# Supplementary Note: Sequence Changes at the Interface between a Nanobody and a Bacterial Methyltransferase Domain

## The target and its site

The target was a methyltransferase type 11 domain-containing protein from Bacteria, and the sequence used may be only one domain of it. Enzymes of this broad family typically transfer methyl groups from S-adenosylmethionine.

Target sequence: MGIDFKEADGDEKIPFENEYFDIITNRHGAYNVTELKRVLKKDGIFITQQVGAENDRELVEMLLPEYKDLPYAEHYLNIKQQEISEQGFEILESGETFQPIKFFDTGALVWFAKIIEWEFPNFSVESHLDNLYKVQEIIESNGAVEGRIHRFYIVGKKI

The binder was a nanobody of 125 residues, numbered sequentially along the chain rather than by an antibody scheme.

Starting binder sequence: QVQLVESGGGVVQPGRSLRLSCAASGSKVSILFMGWYRQAPGKQRELVASINVEYGRTNYADSVKGRFTISRDNSKNTMYLQMNSLKPEDTAVYYCYAQIQIGADPYYQRYRGYWGQGTQVTVSS

Co-folded model of the target and the binder:
């Protein structure tokens, strides 16, 4: 009576036959809706959780004000949900959050930026020391610097 | 208590037009996405047209492009589908669909999909 679990990259062809899965889950990864539909059984379920376009944007602007790109510009619930709905899914439920994240000292923010370095390209203490002094001034006057954690999820049923 | 009510279906000859309406009833509702789907006998339900409420972007199935137009009247919470140059293959039950906000949490916006009851469109000589 076990559940049969399989893993695959979701950004291209999925190496399984048609109508193979009852449920597909995806976390922070790319997906191809056409392939998801192909490999899901009738009434099959697709569940995805994604990082949103506004994740850490306030912190990025503080540390890297010269960085103008929006690498996740289309990562909003209403956009991604519409794409999925238009390609043959009924959305059973979805949700989107913008939770605050606070840093009470500059060193903690530096550590955070180094752990998720893909969101802070080319950041270094040496290169951006003036920006870190500005962060420290904000912490000293306001008690913290603040950003937002942007996440969303979609639960879709193949029509 | 959100309800979607379709109207405007009927029997028409090929080449004629129909206009479908979908009214969202209930207290103040926040709608994210609306669309029309159809299901012919023995076939799967398929998207016909959709509209993103915030951005106003529309999308159409290839089989209806240039013939059908989706629109929305925000003041009445009503969506329309203008169907021109109807063909026998357009015969189906047409369903209104909407993604509607549930709950009032300012930090956590949740949505659920709702379907109308369907309205029959029959195109035959």
């Amino acid at each position: 009576m076990g559940i049969d679990f399989k893993e695959a990259d979701g950004d291209e062809k999925i190496p399984f036959e048609n109508e193979y899965f009852d449920i597909i889950t995806n976390r922070h990864g790319a997906y191809n809706v056409t392939e998801l539909k192909r490999v899901l059984k009738k009434d099959g379920i697709f569940i995805t959780q994604q990082v949103g376009a506004e994740n850490d944007r306030e912190l990025v602007e503080m540390l890297l004000p010269e960085y103008k790109d929006l690498p996740y510009a289309e990562h909003y619930l209403n956009i991604k949900q519409q794409e999925i709905s238009e390609q043959g899914f009924e959305i059973l439920e979805s949700g989107e959050t913008f939770q605050p994240i606070k840093f009470f000292d500059t060193g903690a923010l530096v550590w955070f930026a180094k752990i998720i370095e893909w969101e802070f390209p080319n950041f270094s203490v040496e290169s951006h020391l003036d920006n870190l002094y500005k962060v420290q001034e904000i912490i000293e006057s306001n008690g913290a610097v603040e950003g937002r954690i942007h996440r969303f999820y979609i639960v879709g049923k193949k029509i | 208590q959100v309800q979607l009510v379709e109207s405007g279906g009927g029997v028409v000859q090929p080449g004629r037009s129909l206009r479908l309406s979908c009214a969202a009833s209930g207290s103040k509702v926040s709608i994210l996405f609306m669309g029309w789907y159809r299901q012919a006998p023995g076939k799967q339900r398929e998207l016909v047209a959709s509209i993103n409420v915030e951005y106003g972007r529309t999308n159409y199935a290839d089989s209806v492009k240039g013939r059908f137009t989706i629109s929305r009247d925000n003041s009445k919470n009503t969506m329309y589908l203008q169907m021109n140059s109807l063909k026998p293959e357009d015969t189906a039950v047409y369903y209104c669909y909407a993604q509607i906000q549930i709950g009032a949490d300012p930090y956590y916006q949740r949505y659920r999909g709702y379907w109308g009851q369907g309205t029959q469109v029959t195109v035959s000589s």

The site on the target combined a helical stretch, from Leu77 to Glu86, with a strand running from Glu90 to Pro100. Tyr153 and Ile159 lay at its margins. The helical side was largely polar, with Asn78, Gln81, Gln82, Ser85 and Glu86 exposed to the binder. In the starting model, the binder's CDR1 and CDR2 mostly faced the helix, while CDR3 ran along the strand and paired with it backbone to backbone.

All structures and binding effects described here were computed with a model; none was measured. Each variant was compared with the parent sequence, meaning the best design up to that point.

## The helical face: CDR3 and CDR2

The first variant carried the swap Q99F in CDR3. In the parent sequence, binder Gln99 hydrogen-bonded to target Gln81 and packed against Gln81 and Ile91, bridging helix and strand. The swap was predicted to destabilize the complex strongly. The model could not place Phe99 reliably, so no new contacts can be described. A bulky aromatic ring was probably a poor fit in this spot.

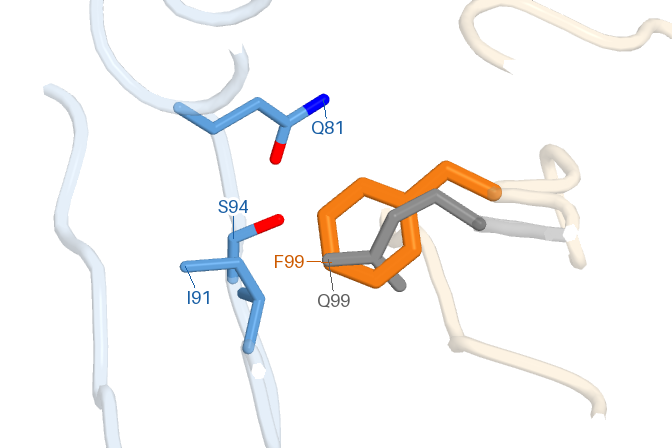
Close-up of the Q99F swap, with the old side chain in gray, the new one in orange and target residues Gln81, Ile91 and Ser94 in blue. These views use one predicted model apiece and draw its polar contacts as dashes; some don't hold up in repeat predictions, and the text doesn't count them.

The next variant, N52Y/Y97T, changed two loops at once. Asn52 in CDR2 hydrogen-bonded to and packed on target Gln82, and Tyr97 in CDR3 hydrogen-bonded to the backbone of Ile91. Together the swaps were predicted to be strongly destabilizing, and neither new side chain settled into a dependable position. One swap enlarged a small polar residue and the other removed an aromatic ring, but the result cannot be divided between them.

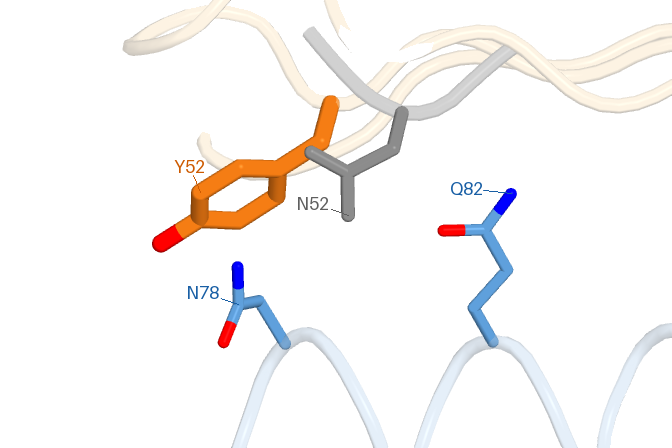
Close-up of N52Y, from the N52Y/Y97T variant, with target residues Asn78 and Gln82.

N59I followed, also in CDR2, where Asn59 hydrogen-bonded to target Glu86 and packed against it. This variant was predicted to destabilize the complex clearly, though less drastically than the previous two. Ile59 still packed on Glu86, and on Gln82 as well, but made no hydrogen bond. Elsewhere, Leu32 gained packing on Leu77, Ser50 exchanged its hydrogen bond to Glu86 for one to Gln82, Phe33 lost its packing on Glu86, and Tyr37 lost its bond to the backbone of Ser85. A likely reason is that a purely hydrophobic side chain could not satisfy the charged Glu86.

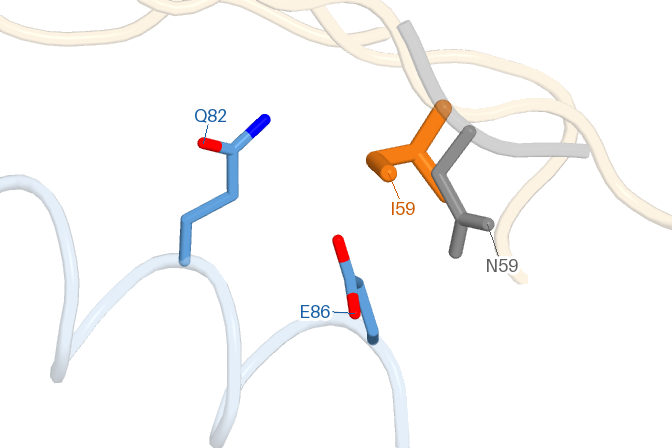
Close-up of the N59I swap, with target residues Gln82 and Glu86.

## Along the strand and into CDR1

Attention then moved to the middle of CDR3 with Y108T. Tyr108 packed on target Gly95, Thr97 and Tyr153, and also hydrogen-bonded to Tyr153. The swap was predicted to stabilize the complex, and the variant became the new parent sequence. Thr108 gave up the reach to Tyr153 but hydrogen-bonded to and packed on Thr97, while neighboring Tyr107 gained packing on Gln99. Phe33's packing on Glu86 and a salt bridge between Arg110 and target Glu93 were lost. The small, polar threonine may simply have suited Thr97 better, although the contacts alone do not fully explain the gain.

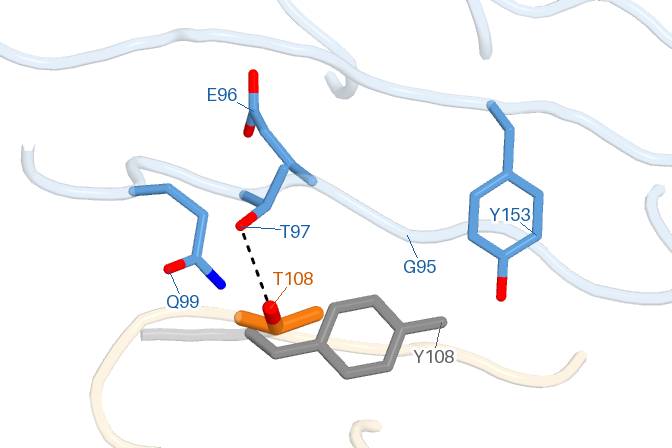
Close-up of the Y108T swap, with target residues Gly95, Glu96, Thr97, Gln99 and Tyr153.

G113Q came next, near the end of CDR3. In the new parent sequence Gly113 made only slight contact with target Ile91 and Leu92. The variant was predicted to destabilize the complex strongly, even though the contacts appeared richer: Gln113 hydrogen-bonded to Glu90 and packed on Glu90 and Leu92, and Arg45 formed a salt bridge with Glu90. Gln99 moved its hydrogen bond from Gln81 to the backbone of Ile91. The listed contacts do not account for the penalty; one possibility is that there was little room for any side chain at this position.

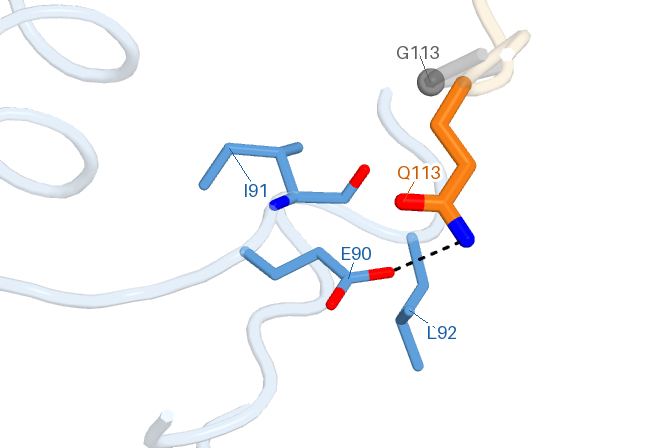
Close-up of the G113Q swap, with target residues Glu90, Ile91 and Leu92.

In CDR1, F33S replaced a large aromatic residue that packed on target Gln82 and Ser85. The complex was predicted to be neither stabilized nor destabilized to any meaningful degree, so the parent sequence was kept. Ser33 held no lasting contact with the target. Asn52 and Glu54 lost their hydrogen bonds to Gln82 and Asn78, and Gln99 lost its packing on Gln81, whereas the salt bridge from Arg110 to Glu93 returned. That regained charge pairing may have offset the losses.

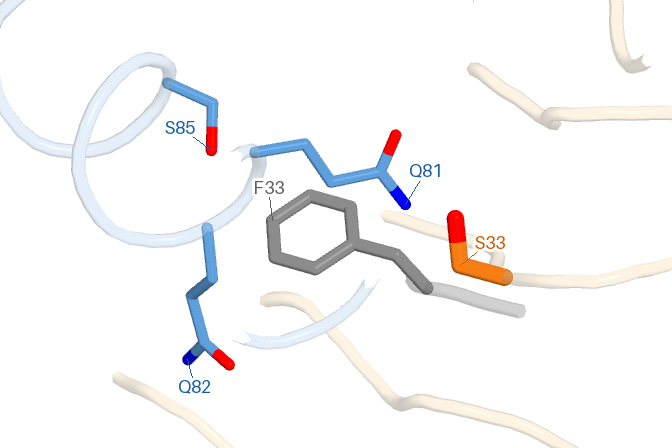
Close-up of the F33S swap, with target residues Gln81, Gln82 and Ser85.

G113R returned to the glycine with its light touch on Ile91 and Leu92, this time introducing a long, charged side chain. Again the prediction was strong destabilization. Arg113 had no trustworthy placement. Since neutral glutamine had also fared badly here, bulk is a more economical explanation than charge.

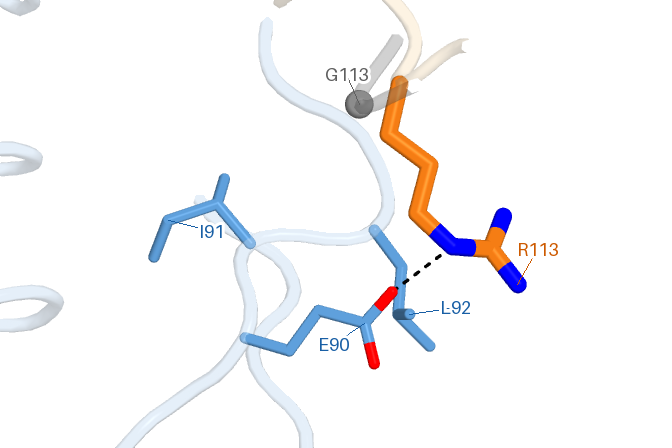
Close-up of the G113R swap, with target residues Glu90, Ile91 and Leu92.

L32N then altered CDR1, where Leu32 packed on target Asn78. This swap was predicted to stabilize the complex by a large margin, and it was carried forward into the parent sequence. Asn32 itself only grazed Asn78 and Gln81. Around it, however, Phe33 regained packing on Glu86, Asn52 gained a hydrogen bond to Asn78, and Tyr97 gained packing on Glu90, at the cost of Tyr55's packing on Asn78. A polar side chain probably suited this polar part of the helix better than leucine did.

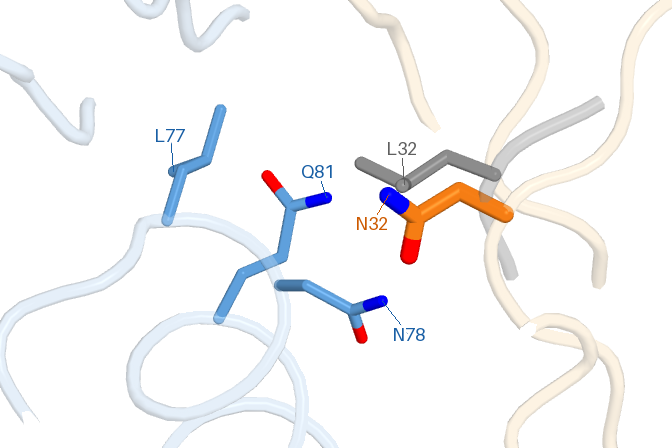
Close-up of the L32N swap, with target residues Leu77, Asn78 and Gln81.

## Paired swaps across CDR2 and CDR3

The variant E54L/Y107N touched both ends of the site. Glu54 hydrogen-bonded to target Asn78. Tyr107 packed on Gln99 and Pro100, while its backbone bonded to Thr97 and paired with the backbone of Phe98. The pair was predicted to destabilize the complex strongly. Leu54 had only slight contact with Asn78, and Asn107 kept the pairing with Phe98 but lost the other contacts. Hydrogen bonds from Ser50 to Glu86 and from Asn52 to Asn78 also vanished, as did Phe33's packing on Glu86. Loss of polarity at 54 and of the aromatic ring at 107 are both plausible causes, and the variant does not separate them.

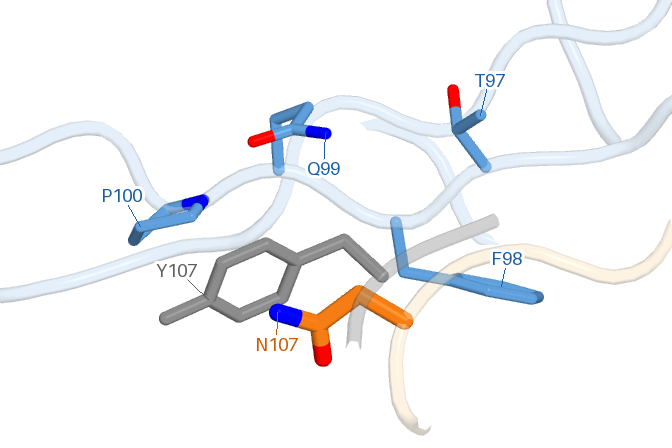
Close-up of Y107N, from the E54L/Y107N variant, with target residues Thr97, Phe98, Gln99 and Pro100.

R57S/Q99I was another double variant. Arg57 in CDR2 made faint contact with target Gln82 and Glu86, while Gln99 hydrogen-bonded to Gln81 and Ser85 and packed on Gln81 and Ile91. Together the swaps were predicted to stabilize the complex, giving a new parent sequence. Ser57 only skimmed Gln82. Ile99 kept the packing on Gln81 and Ile91 without the hydrogen bonds. Isoleucine's hydrophobic match to Ile91 may have helped, but the credit cannot be assigned to either swap alone.

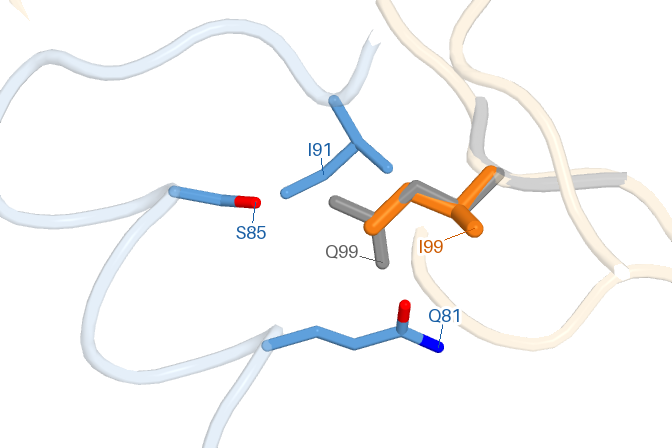
Close-up of Q99I, from the R57S/Q99I variant, with target residues Gln81, Ser85 and Ile91.

## The strand-pairing stretch of CDR3

Y111L concerned a tyrosine that packed on target Leu77 and whose backbone paired with that of Ser94. The variant was predicted to be strongly destabilizing, and Leu111 could not be positioned with any assurance. Although leucine is also hydrophobic, it lacks the larger aromatic surface that had covered Leu77, which may be why it was a poor substitute.

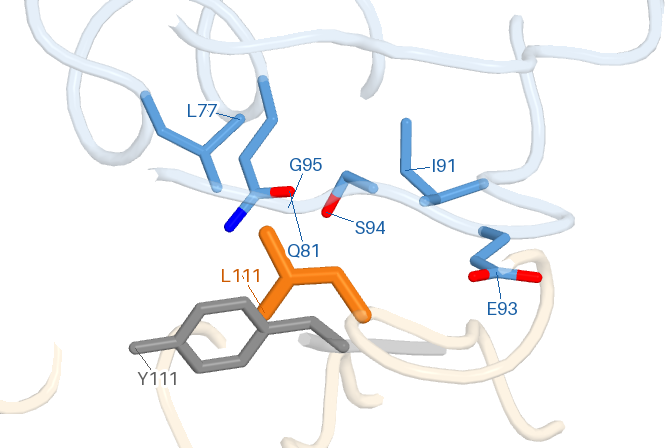
Close-up of the Y111L swap, with the variant laid onto the earlier design's pose and target residues Leu77, Gln81, Ile91, Glu93, Ser94 and Gly95.

Y97H tested the tyrosine that packed on target Glu90 and hydrogen-bonded to the backbone of Ile91. A large destabilization of the complex was predicted. His97 gave up both contacts and made only a passing approach to Ser85. Tyr37 gained a hydrogen bond to Ser85, but Phe33 lost its packing there. The smaller histidine ring probably could not replace what tyrosine had provided.

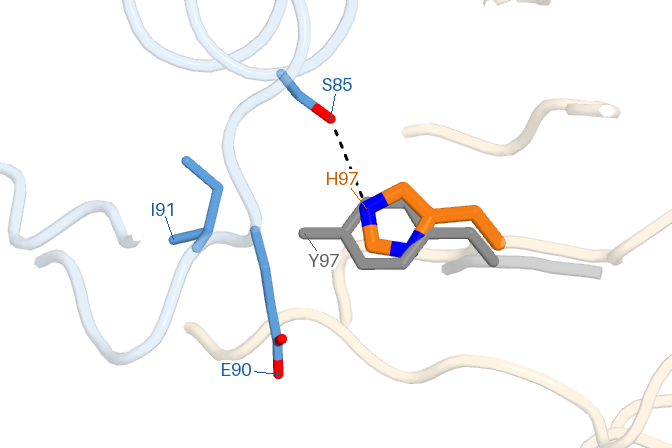
Close-up of the Y97H swap, with target residues Ser85, Glu90 and Ile91.

In Q109R, the original glutamine met the target through backbone pairing with Glu96. The swap was predicted to leave the stability of the complex essentially unchanged, and the parent sequence stayed as it was. Arg109 preserved the same backbone pairing, and no salt bridge to Glu96 appeared. The likely reason is that the backbone, rather than the side chain, did the work here.

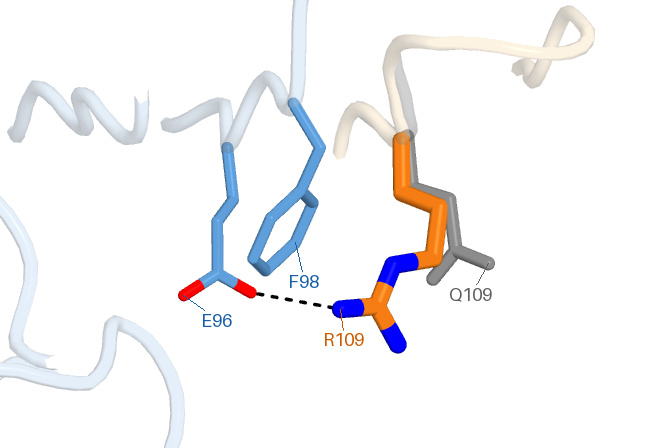
Close-up of the Q109R swap, with target residues Glu96 and Phe98.

## The polar contacts of CDR2

N52L replaced an asparagine that by now hydrogen-bonded to both Asn78 and Gln82 of the target and packed on Gln82. The variant was predicted to destabilize the complex strongly, with Leu52 lacking a dependable placement. Leucine cannot form side-chain hydrogen bonds, which probably made it unsuitable beside these two polar residues.

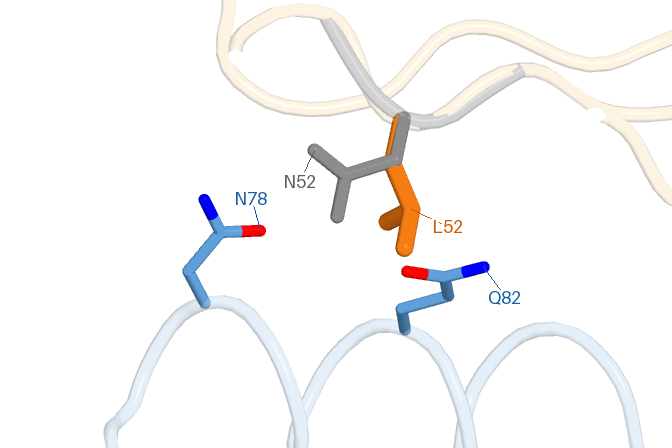
Close-up of the N52L swap, with the variant laid onto the earlier design's pose and target residues Asn78 and Gln82.

S50T was a subtler change, at a serine that hydrogen-bonded to and packed on target Glu86. It too was predicted to be strongly destabilizing, and the position of Thr50 remained uncertain. Threonine retains the hydroxyl group, so its extra bulk is the likelier problem.

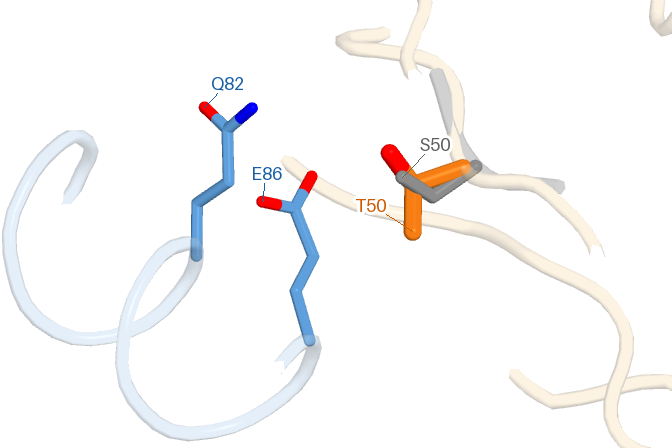
Close-up of the S50T swap, with the variant laid onto the earlier design's pose and target residues Gln82 and Glu86.

## The end of CDR3

I99L/G113F combined two CDR3 positions. Ile99 packed on target Gln81 and Ile91, and Gly113 paired with Ile91 backbone to backbone. The variant was predicted to destabilize the complex strongly, and the binder shifted to a different pose. Leu99 now lightly met target Ile23, and Phe113 found no lasting contact. Phe33 lost its packing on Glu86, and Asn52 lost both its hydrogen bond to Asn78 and its packing on Gln82. The bulky residue at 113 may have contributed, but the two swaps cannot be judged separately.

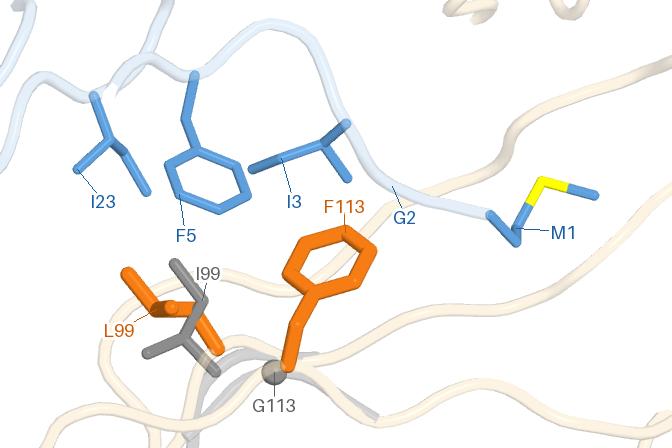
Close-up of I99L/G113F, with the old binder laid onto the new pose and target residues Met1, Gly2, Ile3, Phe5 and Ile23.

T108R/G113F paired the same glycine swap with a change at Thr108, which hydrogen-bonded to and packed on target Thr97. Gly113 still paired with the backbone of Ile91. Strong destabilization was predicted once more, and neither Arg108 nor Phe113 could be placed reliably. Both swaps added considerable bulk, so either or both may have been responsible.

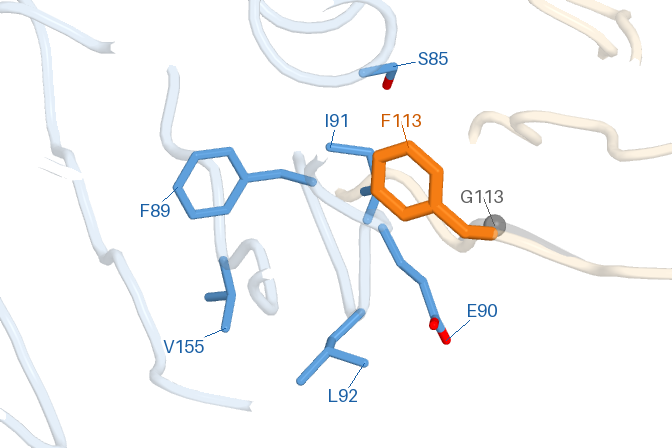
Close-up of G113F, from the T108R/G113F variant, with the variant laid onto the earlier design's pose and target residues Ser85, Phe89, Glu90, Ile91, Leu92 and Val155.

## The final design and what the target favors

The best design overall was the R57S/Q99I variant, which also carried Y108T and L32N from earlier steps. It was predicted to be far more stable in complex than the starting design.

Final binder sequence: QVQLVESGGGVVQPGRSLRLSCAASGSKVSINFMGWYRQAPGKQRELVASINVEYGSTNYADSVKGRFTISRDNSKNTMYLQMNSLKPEDTAVYYCYAIIQIGADPYTQRYRGYWGQGTQVTVSS

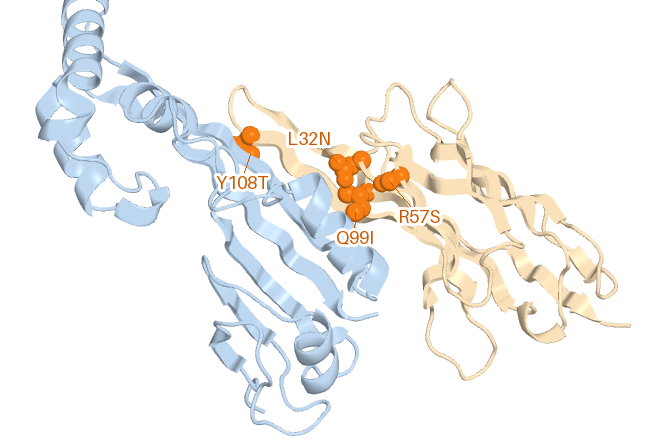
The whole final complex, with the target in pale blue, the binder in pale orange and the side chains that differ from the start shown as orange spheres.

Against the helix, the predictions favored small or polar binder side chains. Asparagine was preferred to leucine at 32 and 52 and to isoleucine at 59, and serine was preferred to threonine at 50. These residues faced Asn78, Gln81, Gln82 and Glu86, where greasy replacements fared poorly. Phe33 appeared dispensable in the one background tested.

Along the strand, the predictions favored keeping tyrosine at 97 and 111. Tyr107 probably belongs with them, though it was changed only alongside Glu54. Threonine outperformed tyrosine at 108. Isoleucine at 99 was accepted together with R57S, while phenylalanine there was strongly disfavored. Position 109 tolerated a change of side chain, consistent with its backbone role.

Gly113 was the clearest position to leave alone: glutamine and arginine were each strongly disfavored on their own, and phenylalanine appeared only in double variants that also failed to improve the prediction. New contacts did not guarantee a better outcome, as G113Q showed. For this target, the predictions favor a polar, compact surface toward the helix, well-placed tyrosines along the strand, and no added bulk where the end of CDR3 pairs with Ile91.